The binder covered a mixed surface on a PepSY-like beta-lactamase inhibitor from Prolixibacteraceae: a phenylalanine-rich helix near the N-terminus, and a set of strands where hydrophobic side chains lay among charged ones.

Target sequence: MDAKHFFTKLFSANKSTHTPPVVLTRFNQQFEHPLNVEWQKIGDQFEALFYKNELEHIARYAPTGEMTNLKVNLPLEQLPENIEAEAKKHGELMNVIRIENGKILKFELIVRDRQMNRYFLLISHEGEVIEKEKL

The binder was a 118-residue nanobody, with three binding loops (CDR1 to CDR3) on a supporting framework.

Starting sequence: QVQLQESGGGLVQPGGSLRLSCIASGRTYALRYVGWFRQVPGKERTFVSGIRWSDGSTYYVNSVKGRFTISRDRAKNTVYLQMNSLKPEDTAVYYCAATSVLRSGPYWGQGTQVTVSS

In silico complex, binder last:
């Protein structure tokens, strides 16, 4: 894949002006008084970025109105102790996101090591590192 | 999440040079790719150059190779596009764009005008 094709595809997601009414209805039923709501279409799904209780949220919906994913940017101190312990093996915590996909709970973390390298970590509720990516 | 601000555009004669800057703010620790796109009125934005934040790997569309150089300063959260040997067909609004590991969709700046004419 050449660079033009790769970058054009990577940056093709667009601000959504045609979010289905069923998605909007379900969003407003699930989140009371959301602030600064921005919608984006990602493939065949719709994603809301918004603030609630001063925390950033990202909620993703199928076109049918089913919420398929919820991300909440948490204060660092709210990371469960077992997840924090695993994360600290990789570096100092910089960011914590809790992910809810149905009943499955995971954490997306950013850590910084002593060499000032940053890593993205995806960790299961049980503390297993699922993914690690240098940033 | 991430905000982008371009600067450095202007009017220049053919064969001249300009340096564009893009300052990222907000959750910059989560950047994956940063790039430059350009848009001529009535047409879609098209890719110009990009850089992978983690390792500094650079990418160019063929029409600018050898003339444009992208670089980054991670300490200043800034990406540069050095544009040399400018041609009238390089005239466009140049947009900085970025992706993040924390969100699927991209972030865009407001754009800076580059005009190459005698």
């Amino acid at each position: 894949m050449d660079a033009k094709h790769f970058f054009t595809k990577l940056f093709s997601a667009n601000k959504s002006t045609h979010t289905p009414p069923v998605v909007l209805t379900r969003f407003n039923q699930q989140f009371e008084h959301p602030l600064n709501v921005e919608w984006q279409k990602i493939g065949d799904q719709f994603e809301a970025l918004f603030y609630k209780n001063e925390l950033e949220h990202i909620a993703r919906y199928a076109p049918t109105g089913e919420m398929t994913n919820l991300k909440v940017n948490l204060p660092l101190e709210q990371l469960p102790e077992n997840i924090e312990a695993e994360a600290k093996k990789h570096g100092e915590l910089m960011n914590v996101i809790r992910i809810e996909n149905g009943k499955i709970l995971k954490f997306e973390l950013i850590v910084r090591d002593r060499q000032m390298n940053r890593y993205f970590l995806l960790i299961s509720h049980e503390g297993e590192v699922i993914e690690k990516e240098k940033l | 999440q991430v905000q982008l601000q371009e600067s450095g555009g202007g009017l220049v004669q053919p064969g001249g040079s300009l340096r564009l800057s893009c300052i990222a703010s907000g959750r910059t620790y989560a950047l994956r790719y940063v790039g430059w796109f350009r848009q001529v009125p009535g047409k879609e934005r098209t890719f110009v150059s990009g850089i992978r934040w983690s390792d500094g790997s650079t990418y160019y569309v063929n029409s600018v190779k050898g003339r444009f150089t992208i670089s980054r300063d991670r300490a200043k959260n800034t990406v540069y596009l050095q544009m040399n040997s400018l041609k009238p067909e390089d005239t466009a609004v140049y947009y900085c764009a970025a992706t993040s590991v924390l969100r699927s969709g991209p972030y865009w700046g407001q754009g800076t005008q580059v005009t190459v004419s005698s």

All structures and binding effects here were computed, not measured, and may be mistaken. Numbering runs sequentially along each chain, with no antibody scheme. Every round began from the baseline, the best design up to then.

## Round 1: Y29L + G50S

Tyr29 in CDR1 rested against the target's Met94, Asn95, Ile110 and Arg118, hydrogen-bonding to Asn95. Gly50 in CDR2 grazed target Phe7. With Y29L + G50S applied, predicted binding was reduced.

Leu29 made only a backbone hydrogen bond to Arg118, while Ser50 leaned on Phe7. The binder shifted, and its Arg27 lost a salt bridge to target Glu56. Removing the aromatic ring may have hurt, though neither swap was isolated.

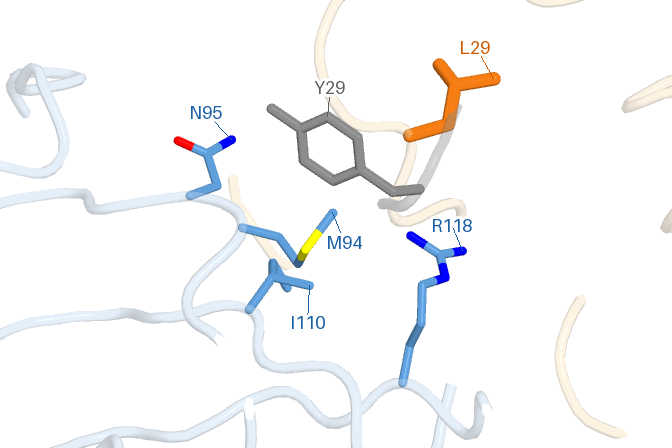
Y29L, with the old side chain gray, the new one orange, and target Met94, Asn95, Ile110 and Arg118 blue. Here and below, any dashes link polar atoms that lie close in one sampled model; some don't hold up in repeat predictions, and the text doesn't count them.

## Round 2: Y29W + A30G

This pair enlarged the ring at position 29 and trimmed neighboring Ala30, which brushed target Ile110 and Leu135. Once both swaps were made, binding was expected to be better, and they entered the baseline.

Trp29 kept tyrosine's contacts with Met94, Asn95 and Ile110, including the hydrogen bond. A broad ring that can donate a hydrogen bond plausibly suits this partly polar patch, although Gly30 may share the credit.

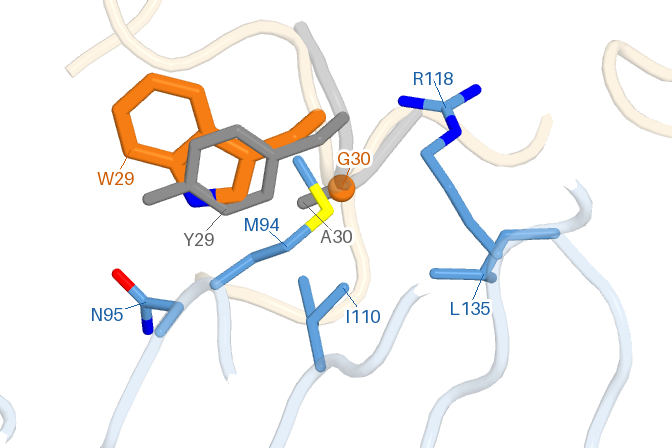
Y29W + A30G beside target Met94, Asn95, Ile110, Arg118 and Leu135.

## Round 3: G50A + R103Y

Binder Gly50 only just reached target Phe7, and Arg103 in CDR3 skimmed target Glu38, Gln40 and Ile58. As a result of G50A + R103Y, much predicted affinity was lost.

Ala50 settled against Phe7 and Tyr103 against Ile58, while other contacts came and went. These changes did not explain so large a drop.

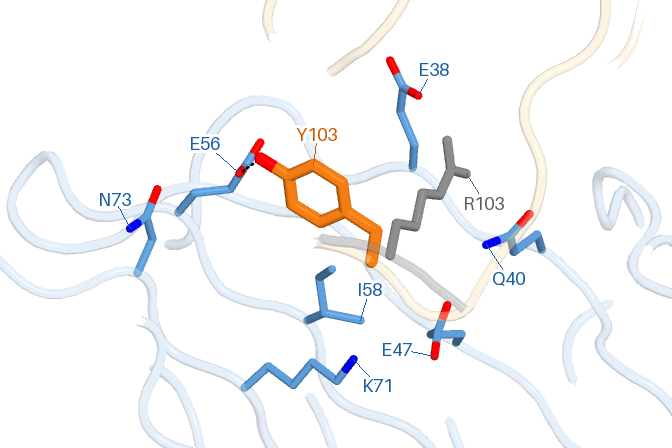
R103Y among target Glu38, Gln40, Glu47, Glu56, Ile58, Lys71 and Asn73.

## Round 4: A98I + R103Y

The loosely engaged Arg103 was swapped again, now with CDR3's Ala98, which grazed target Phe11. With A98I + R103Y applied, modelled binding was enhanced, and both were kept.

Tyr103 lay against target Glu56 and Ile58 and hydrogen-bonded to Glu56, using both sides of tyrosine's chemistry. Ile98 still hardly met the target, so any contribution was probably indirect, perhaps through loop shape.

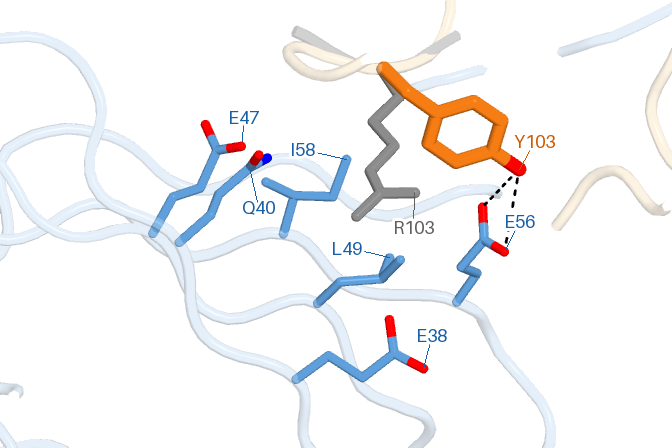
R103Y with target Glu38, Gln40, Glu47, Leu49, Glu56 and Ile58.

## Round 5: L31E

Leu31 in CDR1 made glancing contact with target Arg118 and Leu135. With glutamate there, binding was expected to be far poorer.

The variant could not be placed reliably on the target. Leucine may have supported its own loop in a way a charged residue could not.

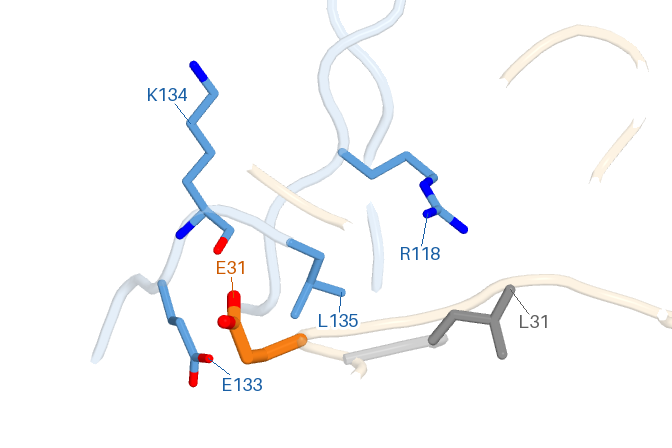
L31E overlaid on the baseline pose, near target Arg118, Glu133, Lys134 and Leu135.

## Round 6: S104I

Ser104 in CDR3 touched target Ile42 and hydrogen-bonded to target Glu47 and Arg60. S104I cost a great deal of predicted affinity.

No dependable binding arrangement emerged. Isoleucine is bulkier and has no hydroxyl, which likely made it a poor partner for those charged side chains.

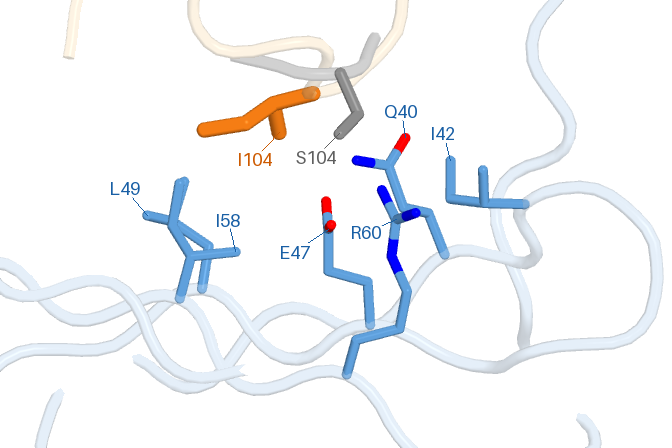
S104I overlaid on the baseline pose, near target Ile42, Glu47 and Arg60.

## Round 7: G50A + T99I

Thr99 in CDR3 sat against Leu10 and Phe11 of the target helix, while binder Gly50 brushed Phe7. With G50A + T99I applied, computed binding was sharply reduced.

The nanobody docked differently, with Ile99 on target Ala3, Lys4 and Phe7, and Ala50 on Phe7 and Phe11. Isoleucine may have been too large for threonine's place.

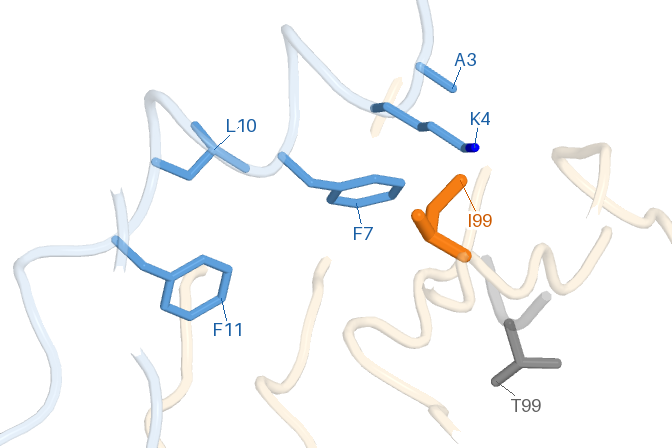
T99I with target Ala3, Lys4, Phe7, Leu10 and Phe11.

## Round 8: G50A

Binder Gly50, still at the edge of target Phe7, was now swapped alone. Binding was predicted to be better, and Ala50 joined the baseline.

The added methyl group rested on Phe7, plausibly filling a small gap, although binder Tyr33, Phe37 and Tyr59 each gave up a helix contact. The swap had appeared in two losing pairs, so its value apparently depended on the surrounding sequence.

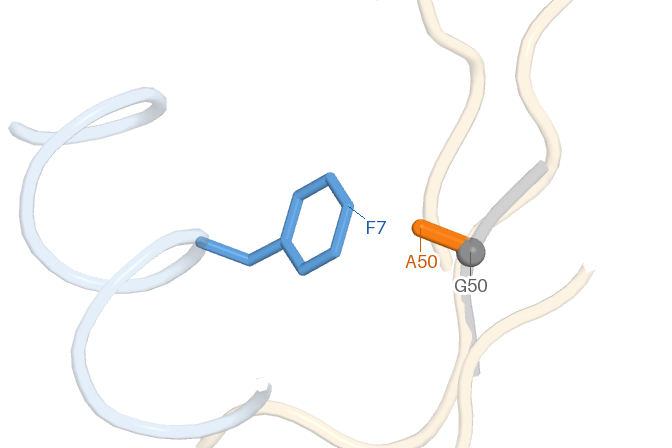
G50A next to target Phe7.

## Round 9: L31K

Binder Leu31, now grazing only target Leu135, became a positively charged lysine. As a result, much of the modelled affinity was lost.

The binder's placement became uncertain. Since glutamate had fared similarly, losing a hydrophobic side chain seemed to matter more than the sign of the charge.

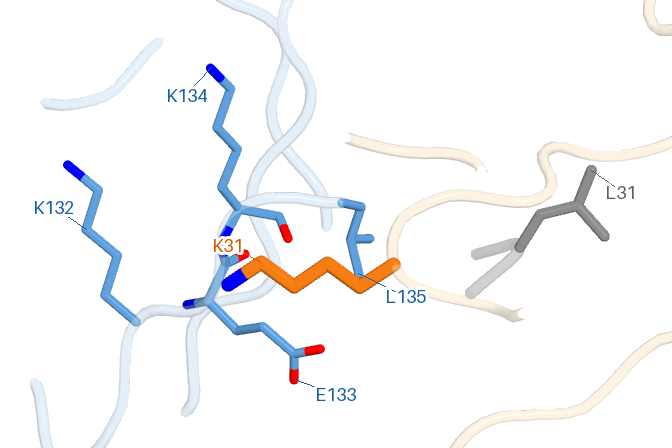
L31K overlaid on the baseline pose, near target Lys132, Glu133, Lys134 and Leu135.

## Round 10: R32S + A97T

Arg32 in CDR1 formed a salt bridge with target Glu133, and Ala97 in CDR3 nestled against target Phe11. With R32S + A97T applied, predicted binding fell steeply.

There was no convincing complex to inspect. Removing the charge pair, crowding Phe11, or both could have been responsible.

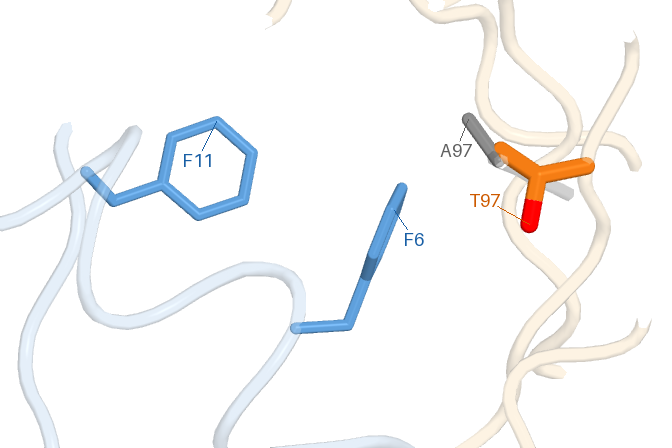
A97T beside target Phe6 and Phe11.

## Round 11: W29F + I98A

Binder Trp29 covered target Met94, Asn95 and Ile110, while binder Ile98 scarcely reached Phe11 on the helix. Once W29F + I98A was made, binding was expected to be much poorer.

Phe29 covered the same patch but lacked the hydrogen bond to Asn95. Binder Tyr103 traded its bond with target Glu56 for one with Gln40. As in round 3, Tyr103 missed Glu56 when position 98 was alanine, suggesting that Ile98 helped aim it.

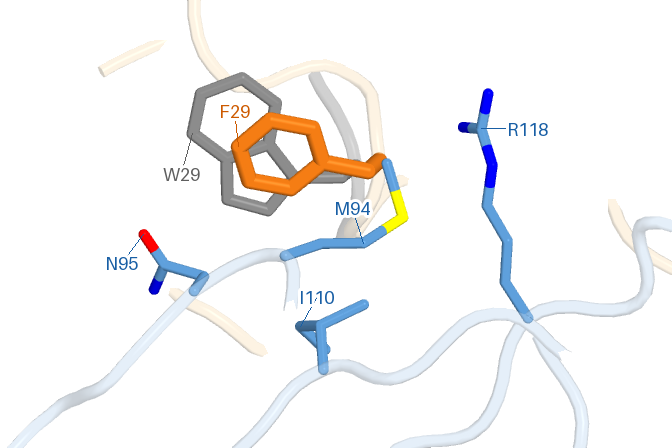
W29F against target Met94, Asn95, Ile110 and Arg118.

## Round 12: L31D

Aspartate was next to replace binder Leu31, at the fringe of target Leu135. The result was a large loss of computed affinity.

Again no reliable pose appeared. A third charged replacement reinforced the idea that leucine helped organize CDR1, a role its sparse target contacts would not reveal.

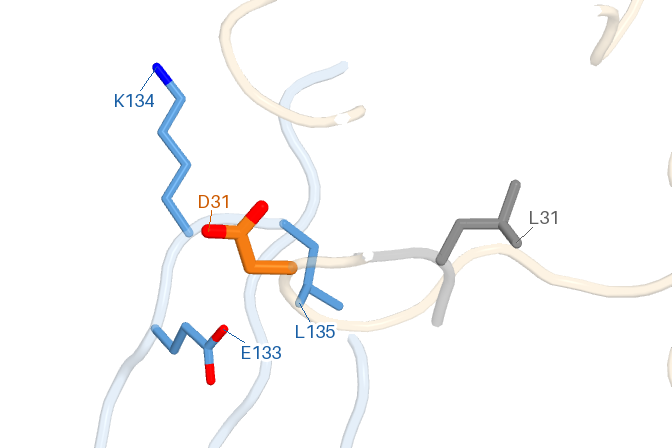
L31D overlaid on the baseline pose, near target Glu133, Lys134 and Leu135.

## Round 13: Y33W + S54D

Tyr33 in CDR1 lay across target Phe7, Leu10 and Phe11, and Ser54 in CDR2 met target Leu135. With Y33W + S54D applied, modelled binding was greatly reduced.

The complex was too uncertain to read. Tryptophan may have crowded the helix, or aspartate may have been unwelcome beside the target's C-terminal leucine.

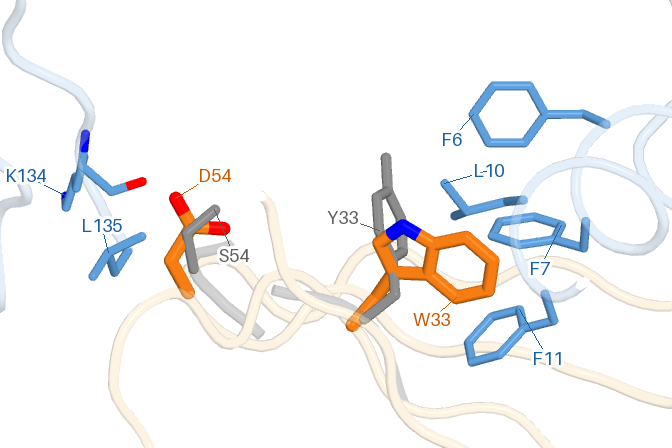
Y33W + S54D overlaid on the baseline pose, near target Phe7, Leu10, Phe11 and Leu135.

## Round 14: G30Y

Gly30 in CDR1 lightly touched target Ile110 and Leu135. With tyrosine in its place, binding was predicted to be far poorer.

Tyr30 hydrogen-bonded to target Asn73 and pressed on Asn95 and Ile110, but binder Trp29 lost its bond to Asn95, and binder Gln1 lost contacts with target Leu49 and Glu56. The new ring probably disturbed more than it added.

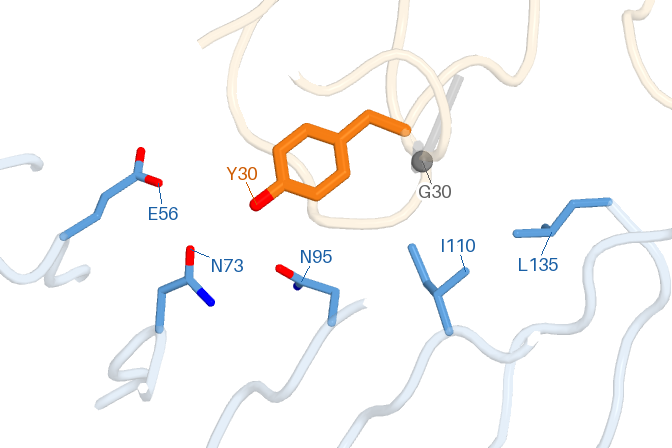
G30Y with target Glu56, Asn73, Asn95, Ile110 and Leu135.

## Round 15: G35K

Gly35 in CDR1 just reached target Phe11. As a result of G35K, predicted affinity dropped heavily.

Lys35 found no stable partner, binder Tyr33 left target Leu10, and binder Phe47 and Val61 left target Lys4. A long, charged side chain likely disrupted the face holding the helix.

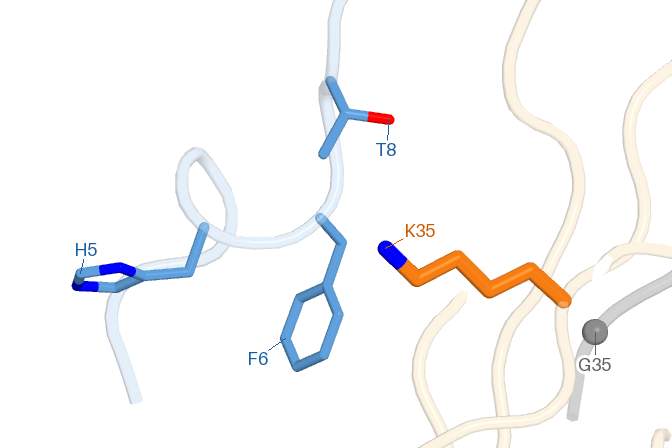
G35K near target His5, Phe6 and Thr8.

## Round 16: W53D + T99L

Trp53 in CDR2 skimmed target Arg118, and binder Thr99 rested on target Leu10 and Phe11. With W53D + T99L applied, computed binding was much weaker.

No trustworthy pose was found. Together with round 7, this suggested limited room at position 99, though both rounds included a second swap.

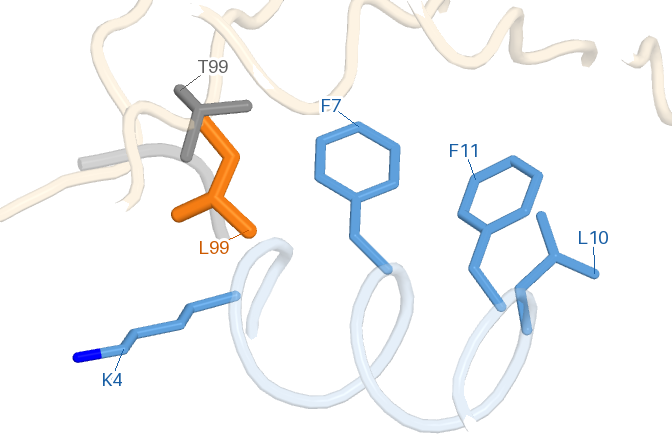
T99L beside target Lys4, Phe7, Leu10 and Phe11.

## What the target wants

The best design came from round 8 and carried Y29W + A30G + G50A + A98I + R103Y. Its interface was modelled with confidence, and it was predicted to bind far better than the start.

Final sequence: QVQLQESGGGLVQPGGSLRLSCIASGRTWGLRYVGWFRQVPGKERTFVSAIRWSDGSTYYVNSVKGRFTISRDRAKNTVYLQMNSLKPEDTAVYYCAITSVLYSGPYWGQGTQVTVSS

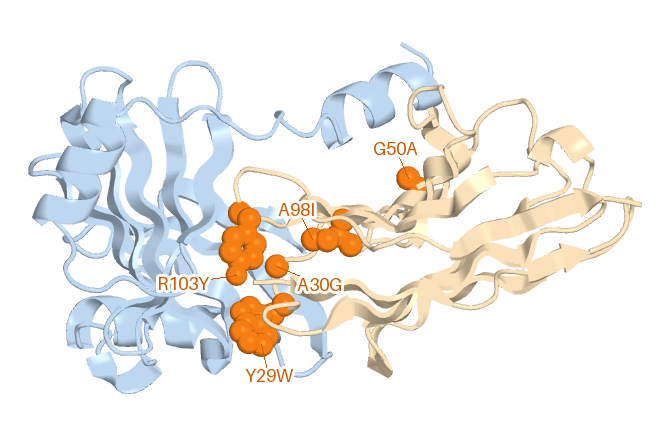
The final complex, with the target pale blue, the binder pale orange and side chains that differ from the start as orange spheres.

Around the target's Phe7, Leu10 and Phe11, the predictions favored a binder face of aromatics (Tyr33, Phe37, Phe47, Tyr59, Trp108) mixed with small residues (Gly35, Ala50, Ala97, Thr99). On the strands, they favored rings that also hydrogen-bond: Trp29 at target Asn95, and Tyr103 at target Glu56, accompanied by binder Ile98. The binder's Val101 and Leu102 covered hydrophobic spots, its small, polar Ser104 met target Glu47 and Arg60, and its Arg27 and Arg32 paired with target Glu56 and Glu133.

The predictions argued against charge at binder position 31, tyrosine at 30, lysine at 35 and isoleucine at 104. Extra bulk at 33, 97 or 99 also looked risky, though that evidence came only from paired swaps.